# Designing a nanobody against a YlbF family regulator

## The target and its site

The target is a YlbF family regulator from the Terrabacteria group of bacteria; the chain used may be one domain of it.

Target sequence: MSIEDYSTELIKTAKELKELAFEYKKARADYSQALNGLITLIHKASLAGDKASFDNKIPKLLETQFKDEAAMLIKQFHGSQALYKGLEEVLKAYQAHISGIQSVIKYNLSGEIAEATKHKYGGN

The binder is a nanobody, which meets its target mainly through three loops, CDR1, CDR2 and CDR3. Numbering runs sequentially along each chain.

Starting nanobody: QVQLVESGGGVVQAGGSLRLSCAASGSFLHVLKMAWYRQAPGNVRRLVAAISSASGNTNYEDSVRGRFTISRDNAENTVSLQMNSLKPEDTAIYYCNVKFLLYDPYSLEDSWGQGTQVTVSS

Predicted complex (target, then binder):
Amino acid sequence: MSIEDYSTELIKTAKELKELAFEYKKARADYSQALNGLITLIHKASLAGDKASFDNKIPKLLETQFKDEAAMLIKQFHGSQALYKGLEEVLKAYQAHISGIQSVIKYNLSGEIAEATKHKYGGN
Amino acid sequence: QVQLVESGGGVVQAGGSLRLSCAASGSFLHVLKMAWYRQAPGNVRRLVAAISSASGNTNYEDSVRGRFTISRDNAENTVSLQMNSLKPEDTAIYYCNVKFLLYDPYSLEDSWGQGTQVTVSS
């Protein structure tokens, strides 16, 4: 496999990483939006003083006049969390793959520099 | 564990229009990217159009830009290709391609439809 082949793979992988990063940022934003919406509904439903944890307050919203909005935000909250956590793992794999390709390119280029240097200085 | 169902192909006269559709179903966490490729007889499969889920960014082959429009329905995990001003050179088998995020373990998978024939007569 040539340096050109590794360079092509690097460019392809970097482009995919950029697209994955956009997906990750959107998933994090959707999570934050849903979290803030749920906190708002907890206060509107007078559940802020309830002794239950946040996670246990969320399903109680489905028993209030806000049930339709709550159902939508709950779906977004859990869905976006699962998504950004999954994307974190894939992003780590892509970054490791890029680092691996870069190391192979660097190793091969160092060998070419060493050969060129040997010809320039090693005429003994 | 993922299925792609393509529809909308057929025979049409030059200048006509067709709309291709591809629906994704099965066990996956998220659709990241949806695309249409085409393969004419004796040629390699080439990208026609693609759309990214989060960014909504589209990418088109130069020969179809302005004539074809890719769109997606996030709720249905469906991608469509509206093909206007069709030319005989657009004759090919069109393939749906979808990139999925899977769970257990988290990974990316590319899946392909079986293909749908589009034939444009002069």
């Amino acid at each position: 496999m040539s340096i050109e082949d590794y360079s092509t793979e690097l460019i392809k992988t970097a482009k995919e990483l950029k697209e994955l990063a956009f997906e990750y940022k959107k998933a994090r934003a959707d999570y934050s939006q849903a979290l803030n919406g749920l906190i708002t509904l907890i206060h509107k439903a007078s559940l802020a003083g309830d002794k239950a944890s946040f996670d246990n307050k969320i399903p109680k919203l489905l028993e209030t006049q806000f049930k339709d909005e709550a159902a939508m935000l709950i779906k977004q909250f859990h869905g976006s969390q699962a998504l950004y956590k999954g994307l974190e793992e894939v992003l780590k794999a892509y970054q490791a793959h890029i680092s691996g390709i870069q190391s192979v390119i660097k190793y091969n280029l160092s060998g070419e520099i060493a050969e060129a240097t040997k010809h320039k200085y090693g005429g003994n | 564990q993922v299925q792609l169902v393509e529809s909308g192909g057929g025979v049409v006269q030059a200048g006509g229009s067709l709309r291709l559709s591809c629906a994704a179903s099965g066990s996956f966490l998220h659709v990241l990217k949806m695309a249409w490729y085409r393969q004419a007889p004796g040629n390699v499969r080439r990208l026609v159009a693609a759309i990214s889920s989060a960014s909504g960014n589209t990418n088109y082959e130069d020969s179809v830009r302005g004539r074809f429009t890719i769109s997606r329905d996030n709720a249905e995990n469906t991608v469509s290709l509206q093909m206007n001003s069709l030319k005989p050179e657009d004759t090919a088998i069109y393939y749906c391609n979808v990139k999925f995020l899977l769970y257990d373990p988290y990974s990316l998978e590319d899946s392909w439809g079986q293909g749908t024939q589009v034939t444009v007569s002069s």

The site lies on target helices. One stretch offers the acids E16, E19 and E23, with K18, L20, F22 and K26 among them. Another offers A82, L83, G86, L87 and V90, flanked by K85 and E89. The site is therefore greasy in places and strongly charged in others.

In the starting model, binder K33 and K99 form salt bridges with target E19 and E16, while binder L29, L101 and L108 cover greasier ground. Every structure here is a model, and every effect on binding is computed, not measured in a laboratory. Each trial changes the running best, the strongest design so far.

## CDR2 beside the acidic helix

Problem: Trial 1 makes the mutation S52W in CDR2. Can a small polar side chain give way to a large aromatic one?

Solution: Computed binding goes up, and W52 joins the running best. S52 only grazes target E19, whereas W52 lies against E16 and E19. Nearby, binder S55 and N57 gain hydrogen bonds to E19, though K33 loses its salt bridge there. The likely reason is size: tryptophan covers far more surface than serine.

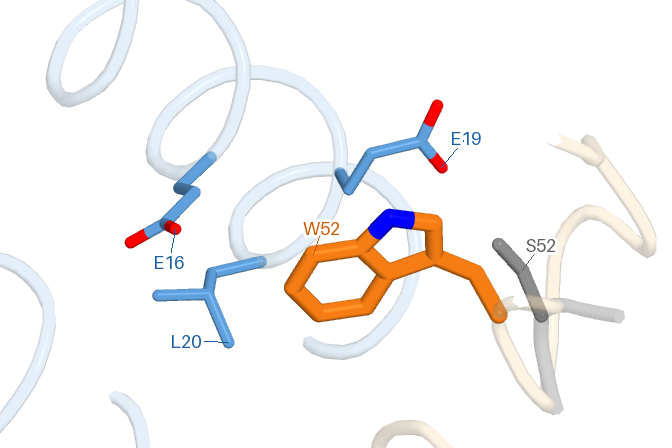
S52W, with the old side chain in gray, the new one in orange and target residues E16, E19 and L20 in blue. Throughout, dashed lines are the polar contacts of just the one model drawn; the text counts only contacts that most of the models share.

Problem: Trial 2 pairs S55D in CDR2 with L101G in CDR3. What happens when one loop gains a negative charge and another loses a side chain?

Solution: Computed binding drops a long way, so the running best stays. The model no longer places either residue reliably. Before, S55 hydrogen-bonds to target E19 and touches F22, and L101 rests on G86. Aspartate would probably be repelled by E19, and glycine has no side chain to replace leucine's, but the pair cannot show which change matters more.

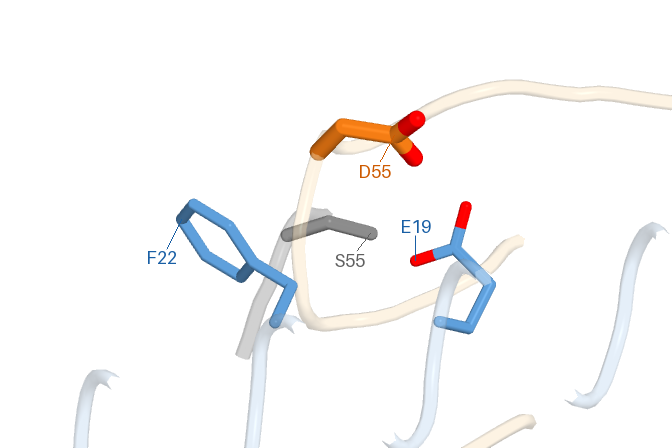
S55D, drawn with target residues E19 and F22.

Problem: Trial 3 returns to the same CDR2 position with S55R. How does a long, positive side chain fare?

Solution: Up goes computed binding, and R55 is carried forward. The hydrogen bond from S55 to target E19 becomes a salt bridge from R55, and contact with F22 remains. W52 now also reaches E23, and the backbone of S53 hydrogen-bonds to E23; in exchange, H30 loses its hydrogen bond to E23 and A54 its contact with F22. Opposite charges plausibly explain the gain, even with target K18 close by.

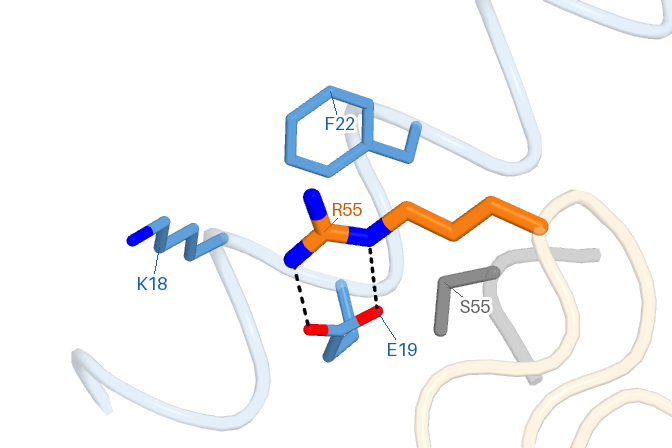
S55R, drawn with target residues K18, E19 and F22.

## CDR1 and CDR3 across the helices

Problem: Trial 4 combines L32S in CDR1 with Y106F in CDR3. Can the binder trade a greasy side chain for a polar one while its tyrosine loses a hydroxyl?

Solution: Computed binding goes down, and neither mutation is kept. L32 covers target E23 and L87; S32 makes a hydrogen bond to E23 but leaves L87. F106 keeps the contacts of Y106 with K85 and G86 and adds E89. Lost greasy surface at 32 may be the cost, though the trial does not separate the two mutations.

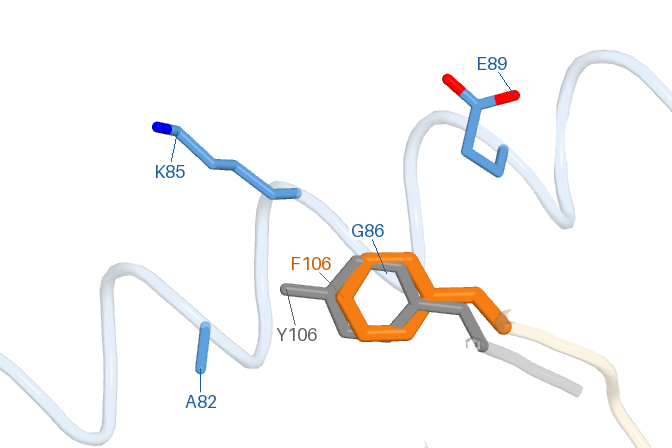
Y106F, drawn with target residues A82, K85, G86 and E89.

## CDR2 around E19, F22 and E23

Problem: Trial 5 tests A54Y in CDR2. Is there use for a big aromatic ring where alanine sits?

Solution: Computed binding falls steeply, leaving the running best unchanged. Yet Y54 keeps A54's contacts with target E23 and K26, keeps the backbone hydrogen bond to E23, and adds F22. W52 does lose its contact with E23, but the listed contacts do not account for so large a fall. Tyrosine's bulk may simply fit poorly here.

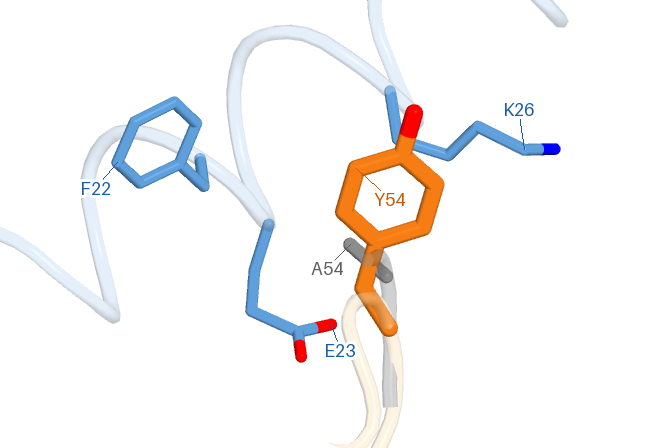
A54Y, drawn with target residues F22, E23 and K26.

Problem: Trial 6 makes R55S and N57D together in CDR2. What if one position loses its positive charge and its neighbor turns negative?

Solution: The result is a large drop in computed binding, and both mutations are left behind. R55's salt bridge with target E19 shrinks to a hydrogen bond from S55. N57 hydrogen-bonds to E19, whereas D57 sets a like charge beside it. Both changes plausibly weaken the charge match with E19, and their shares cannot be told apart.

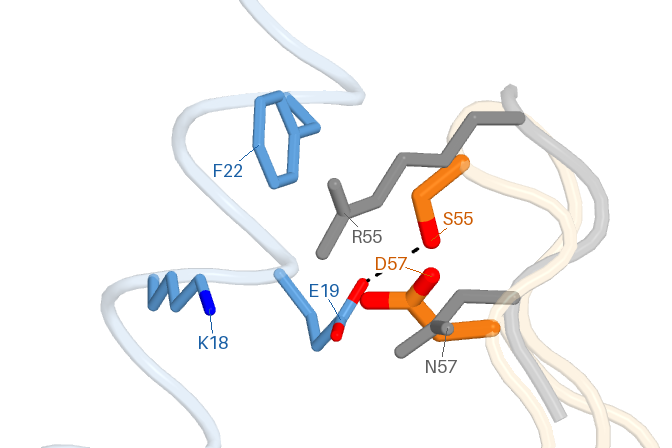
R55S and N57D, drawn with target residues K18, E19 and F22.

Problem: Trial 7 pairs S53Y with R55N, again in CDR2. Can a larger residue at 53 go with a neutral one at 55?

Solution: Computed binding is far lower, so the running best stands. Y53 keeps only what S53 already had, a backbone hydrogen bond to target E23. N55 still touches F22 but has no salt bridge with E19, and N57 loses its own contacts with E19. The missing positive charge probably hurts, though Y53 may contribute too.

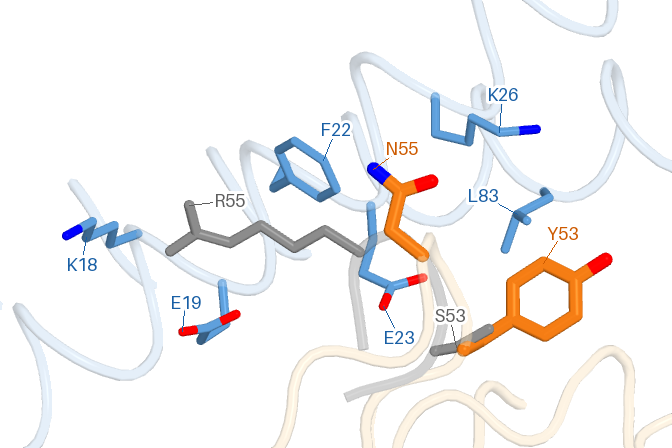
S53Y and R55N, drawn with target residues K18, E19, F22, E23, K26 and L83.

Problem: Trial 8 joins S53L in CDR2 to L101F in CDR3. Will more greasy surface in both loops help?

Solution: Computed binding falls far, and the running best is unchanged. L53 only brushes target E23, losing the backbone hydrogen bond made by S53. F101 keeps G86 and gains L83, but L32 loses L87, W52 loses E23 and Y106 loses K85. The added bulk may disturb neighboring contacts; which mutation is responsible stays open.

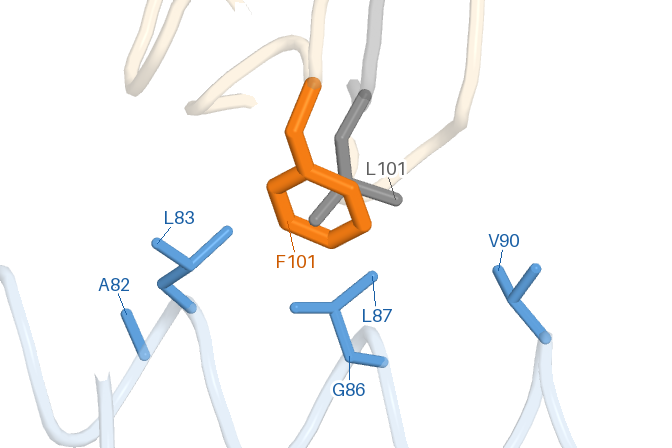
L101F, drawn with target residues A82, L83, G86, L87 and V90.

## The outer part of CDR3

Problem: Trial 9 changes two CDR3 residues that have no steady contact with the target, P105G and D110Q. Can such positions matter?

Solution: Computed binding goes up, and both mutations enter the running best. G105 merely grazes target G86, and Q110 touches nothing steadily. Elsewhere, binder K99 gains a salt bridge with E16. Removing D110's negative charge may suit a site rich in acids, but the contacts explain little, and the two mutations are not separated.

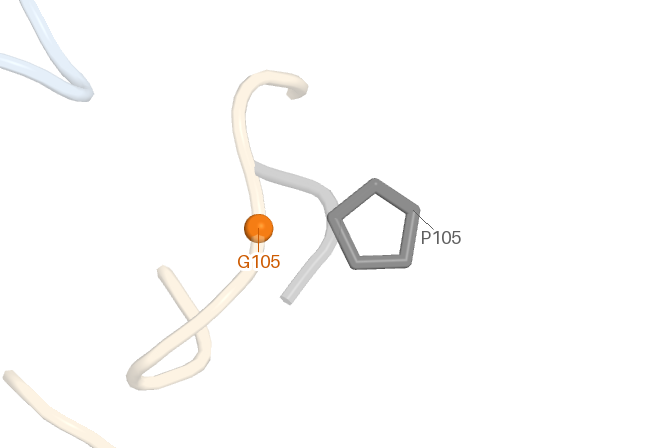
P105G, with no target residue close enough to be drawn.

## Single positions across the loops

Problem: Trial 10 makes W52G in CDR2. How much rests on this aromatic side chain?

Solution: A great deal, it seems: computed binding plunges, and W52 stays. W52 lies against target E16, E19, L20 and E23, while the model cannot settle G52 in a dependable position. Glycine has no side chain to cover that surface, which probably explains the loss.

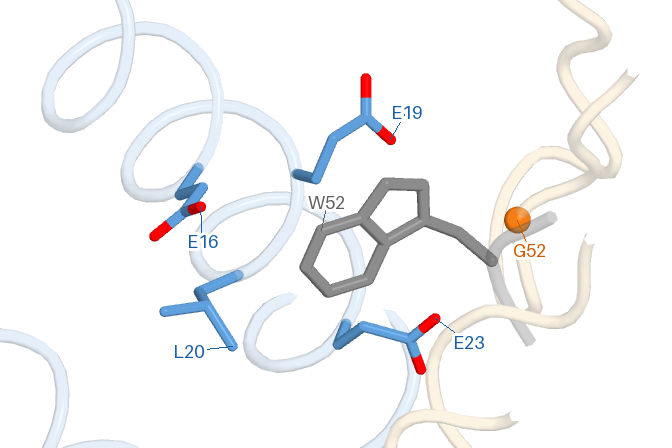
W52G, drawn with target residues E16, E19, L20 and E23.

Problem: Trial 11 combines V31I in CDR1 with N57A in CDR2. Does a slightly larger greasy residue matter, or the loss of a polar one?

Solution: Computed binding holds level, so the running best is kept. Neither V31 nor I31 has a steady target contact. A57 gives up N57's hydrogen bond to target E19 and barely meets it. That bond may be worth little while R55 and W52 also engage E19.

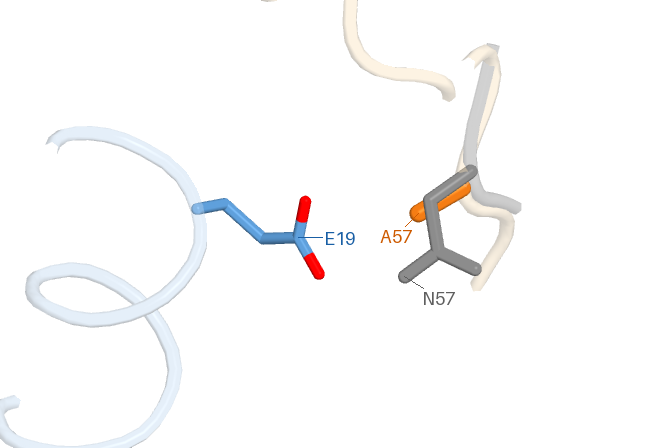
N57A, drawn with target residue E19.

Problem: Trial 12 tests F100L in CDR3. Does this position need an aromatic ring?

Solution: Computed binding barely moves, and F100 remains. Neither side chain holds the target steadily, which fits the flat result, although binder L108 picks up contact with L20.

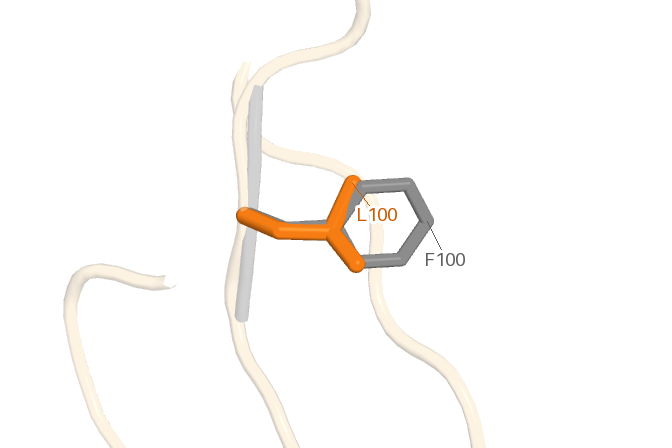
F100L, with no target residue close enough to be drawn.

Problem: Trial 13 makes K99T in CDR3. What does removing this positive charge do?

Solution: There is no real change in computed binding, and K99 is retained. T99 loses the salt bridge with target E16 and gains no steady contact, while L108 again reaches L20. The salt bridge may add little overall.

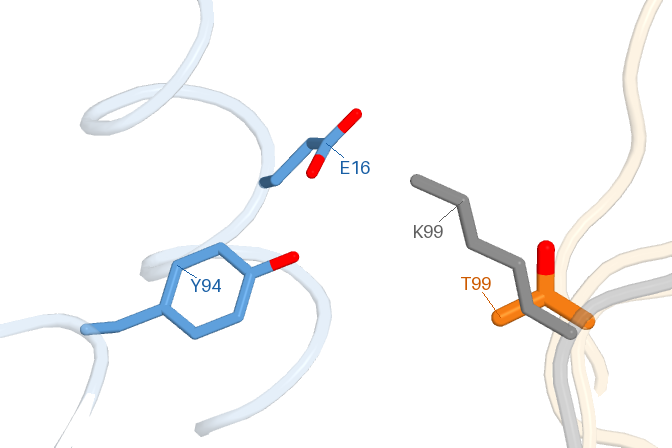
K99T, drawn with target residues E16 and Y94.

Problem: Trial 14 tries N57A alone. What does the position do without a partner mutation?

Solution: Computed binding is about the same, and N57 stays. As before, the hydrogen bond to target E19 gives way to a glancing touch, so this bond looks dispensable.

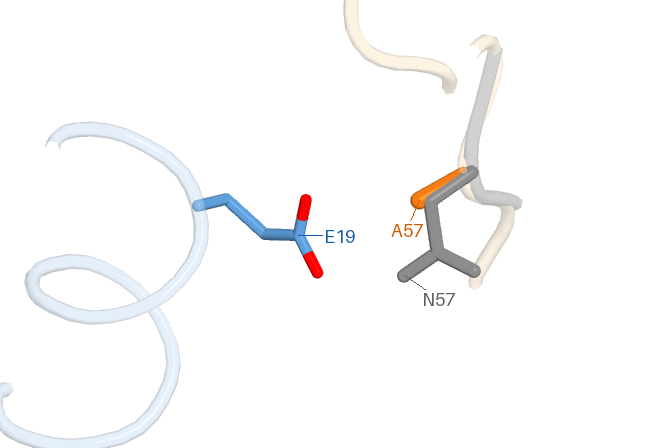
N57A on its own, drawn with target residue E19.

## CDR1 and CDR3 near L87

Problem: Trial 15 pairs L32I in CDR1 with L101T in CDR3. Can a branched side chain and a smaller, more polar one replace two leucines?

Solution: Computed binding goes down, and both leucines stay. I32 keeps L32's contact with target E23 but loses L87. T101 exchanges G86 and L87 for L83. Less greasy cover over L87 is a plausible cause, shared between the two mutations.

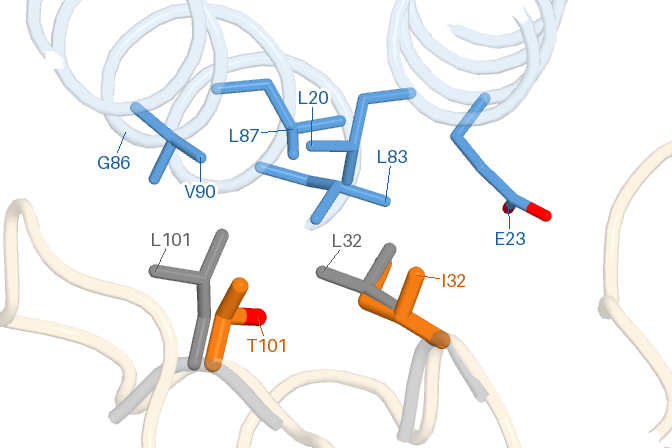
L32I and L101T, drawn with target residues L20, E23, L83, G86, L87 and V90.

Problem: Trial 16 isolates V31I in CDR1. Does the extra carbon count by itself?

Solution: Computed binding stays where it was, and V31 is kept. Neither version contacts the target steadily, in keeping with the result.

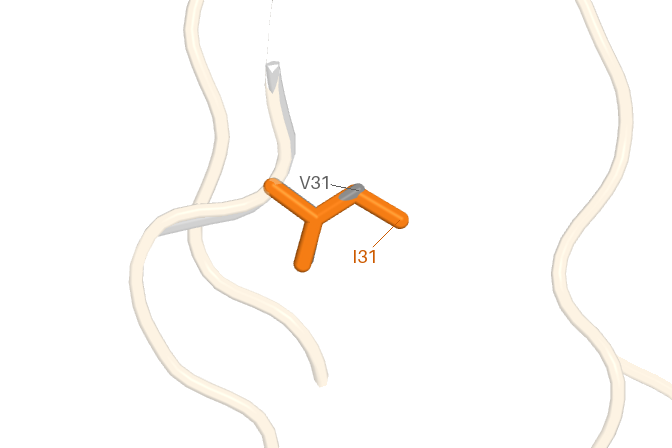
V31I, with no target residue close enough to be drawn.

## The whole interface

The overall best is the design from trial 9, carrying S52W, S55R, P105G and D110Q. Its computed binding is far above the start's, and its modelled interface is confident.

Final nanobody: QVQLVESGGGVVQAGGSLRLSCAASGSFLHVLKMAWYRQAPGNVRRLVAAIWSARGNTNYEDSVRGRFTISRDNAENTVSLQMNSLKPEDTAIYYCNVKFLLYDGYSLEQSWGQGTQVTVSS

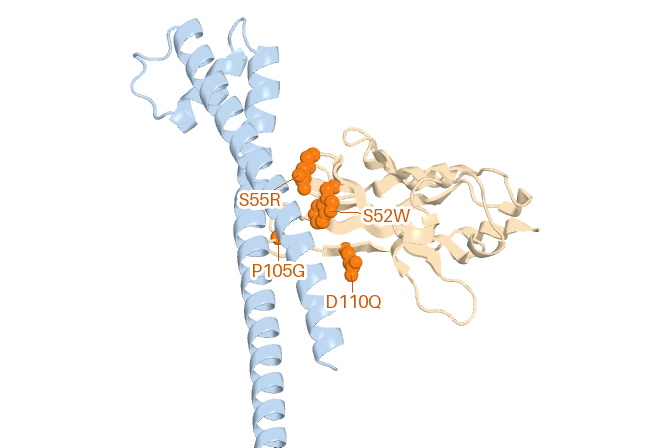
The whole complex, with the target in pale blue, the binder in pale orange and the side chains that differ from the start as orange spheres.

## What this target wants from a binder

The predictions favor a large aromatic side chain at 52, spread over target E16, E19, L20 and E23: tryptophan beats serine, and glycine fails badly. At 55 they favor arginine, which pairs with E19 and touches F22. Serine ranks lower there, while aspartate and asparagine appear only in losing pairs.

Between them, A54 is best left small, and S53 looks worth keeping, though both of its replacements came with partners. In CDR1 and CDR3, L32 and L101 seem to want leucine near L87; every substitute fell, but always in a pair. Positions 31, 57, 99 and 100 tolerate the changes tried alone, so they offer freedom for other needs. Glycine at 105 and glutamine at 110 help as a pair, for reasons the contacts leave unclear.

What to avoid is negative charge facing E19, as the losing pairs with D55 and D57 suggest, and bulk at 54, even when it appears to add contacts.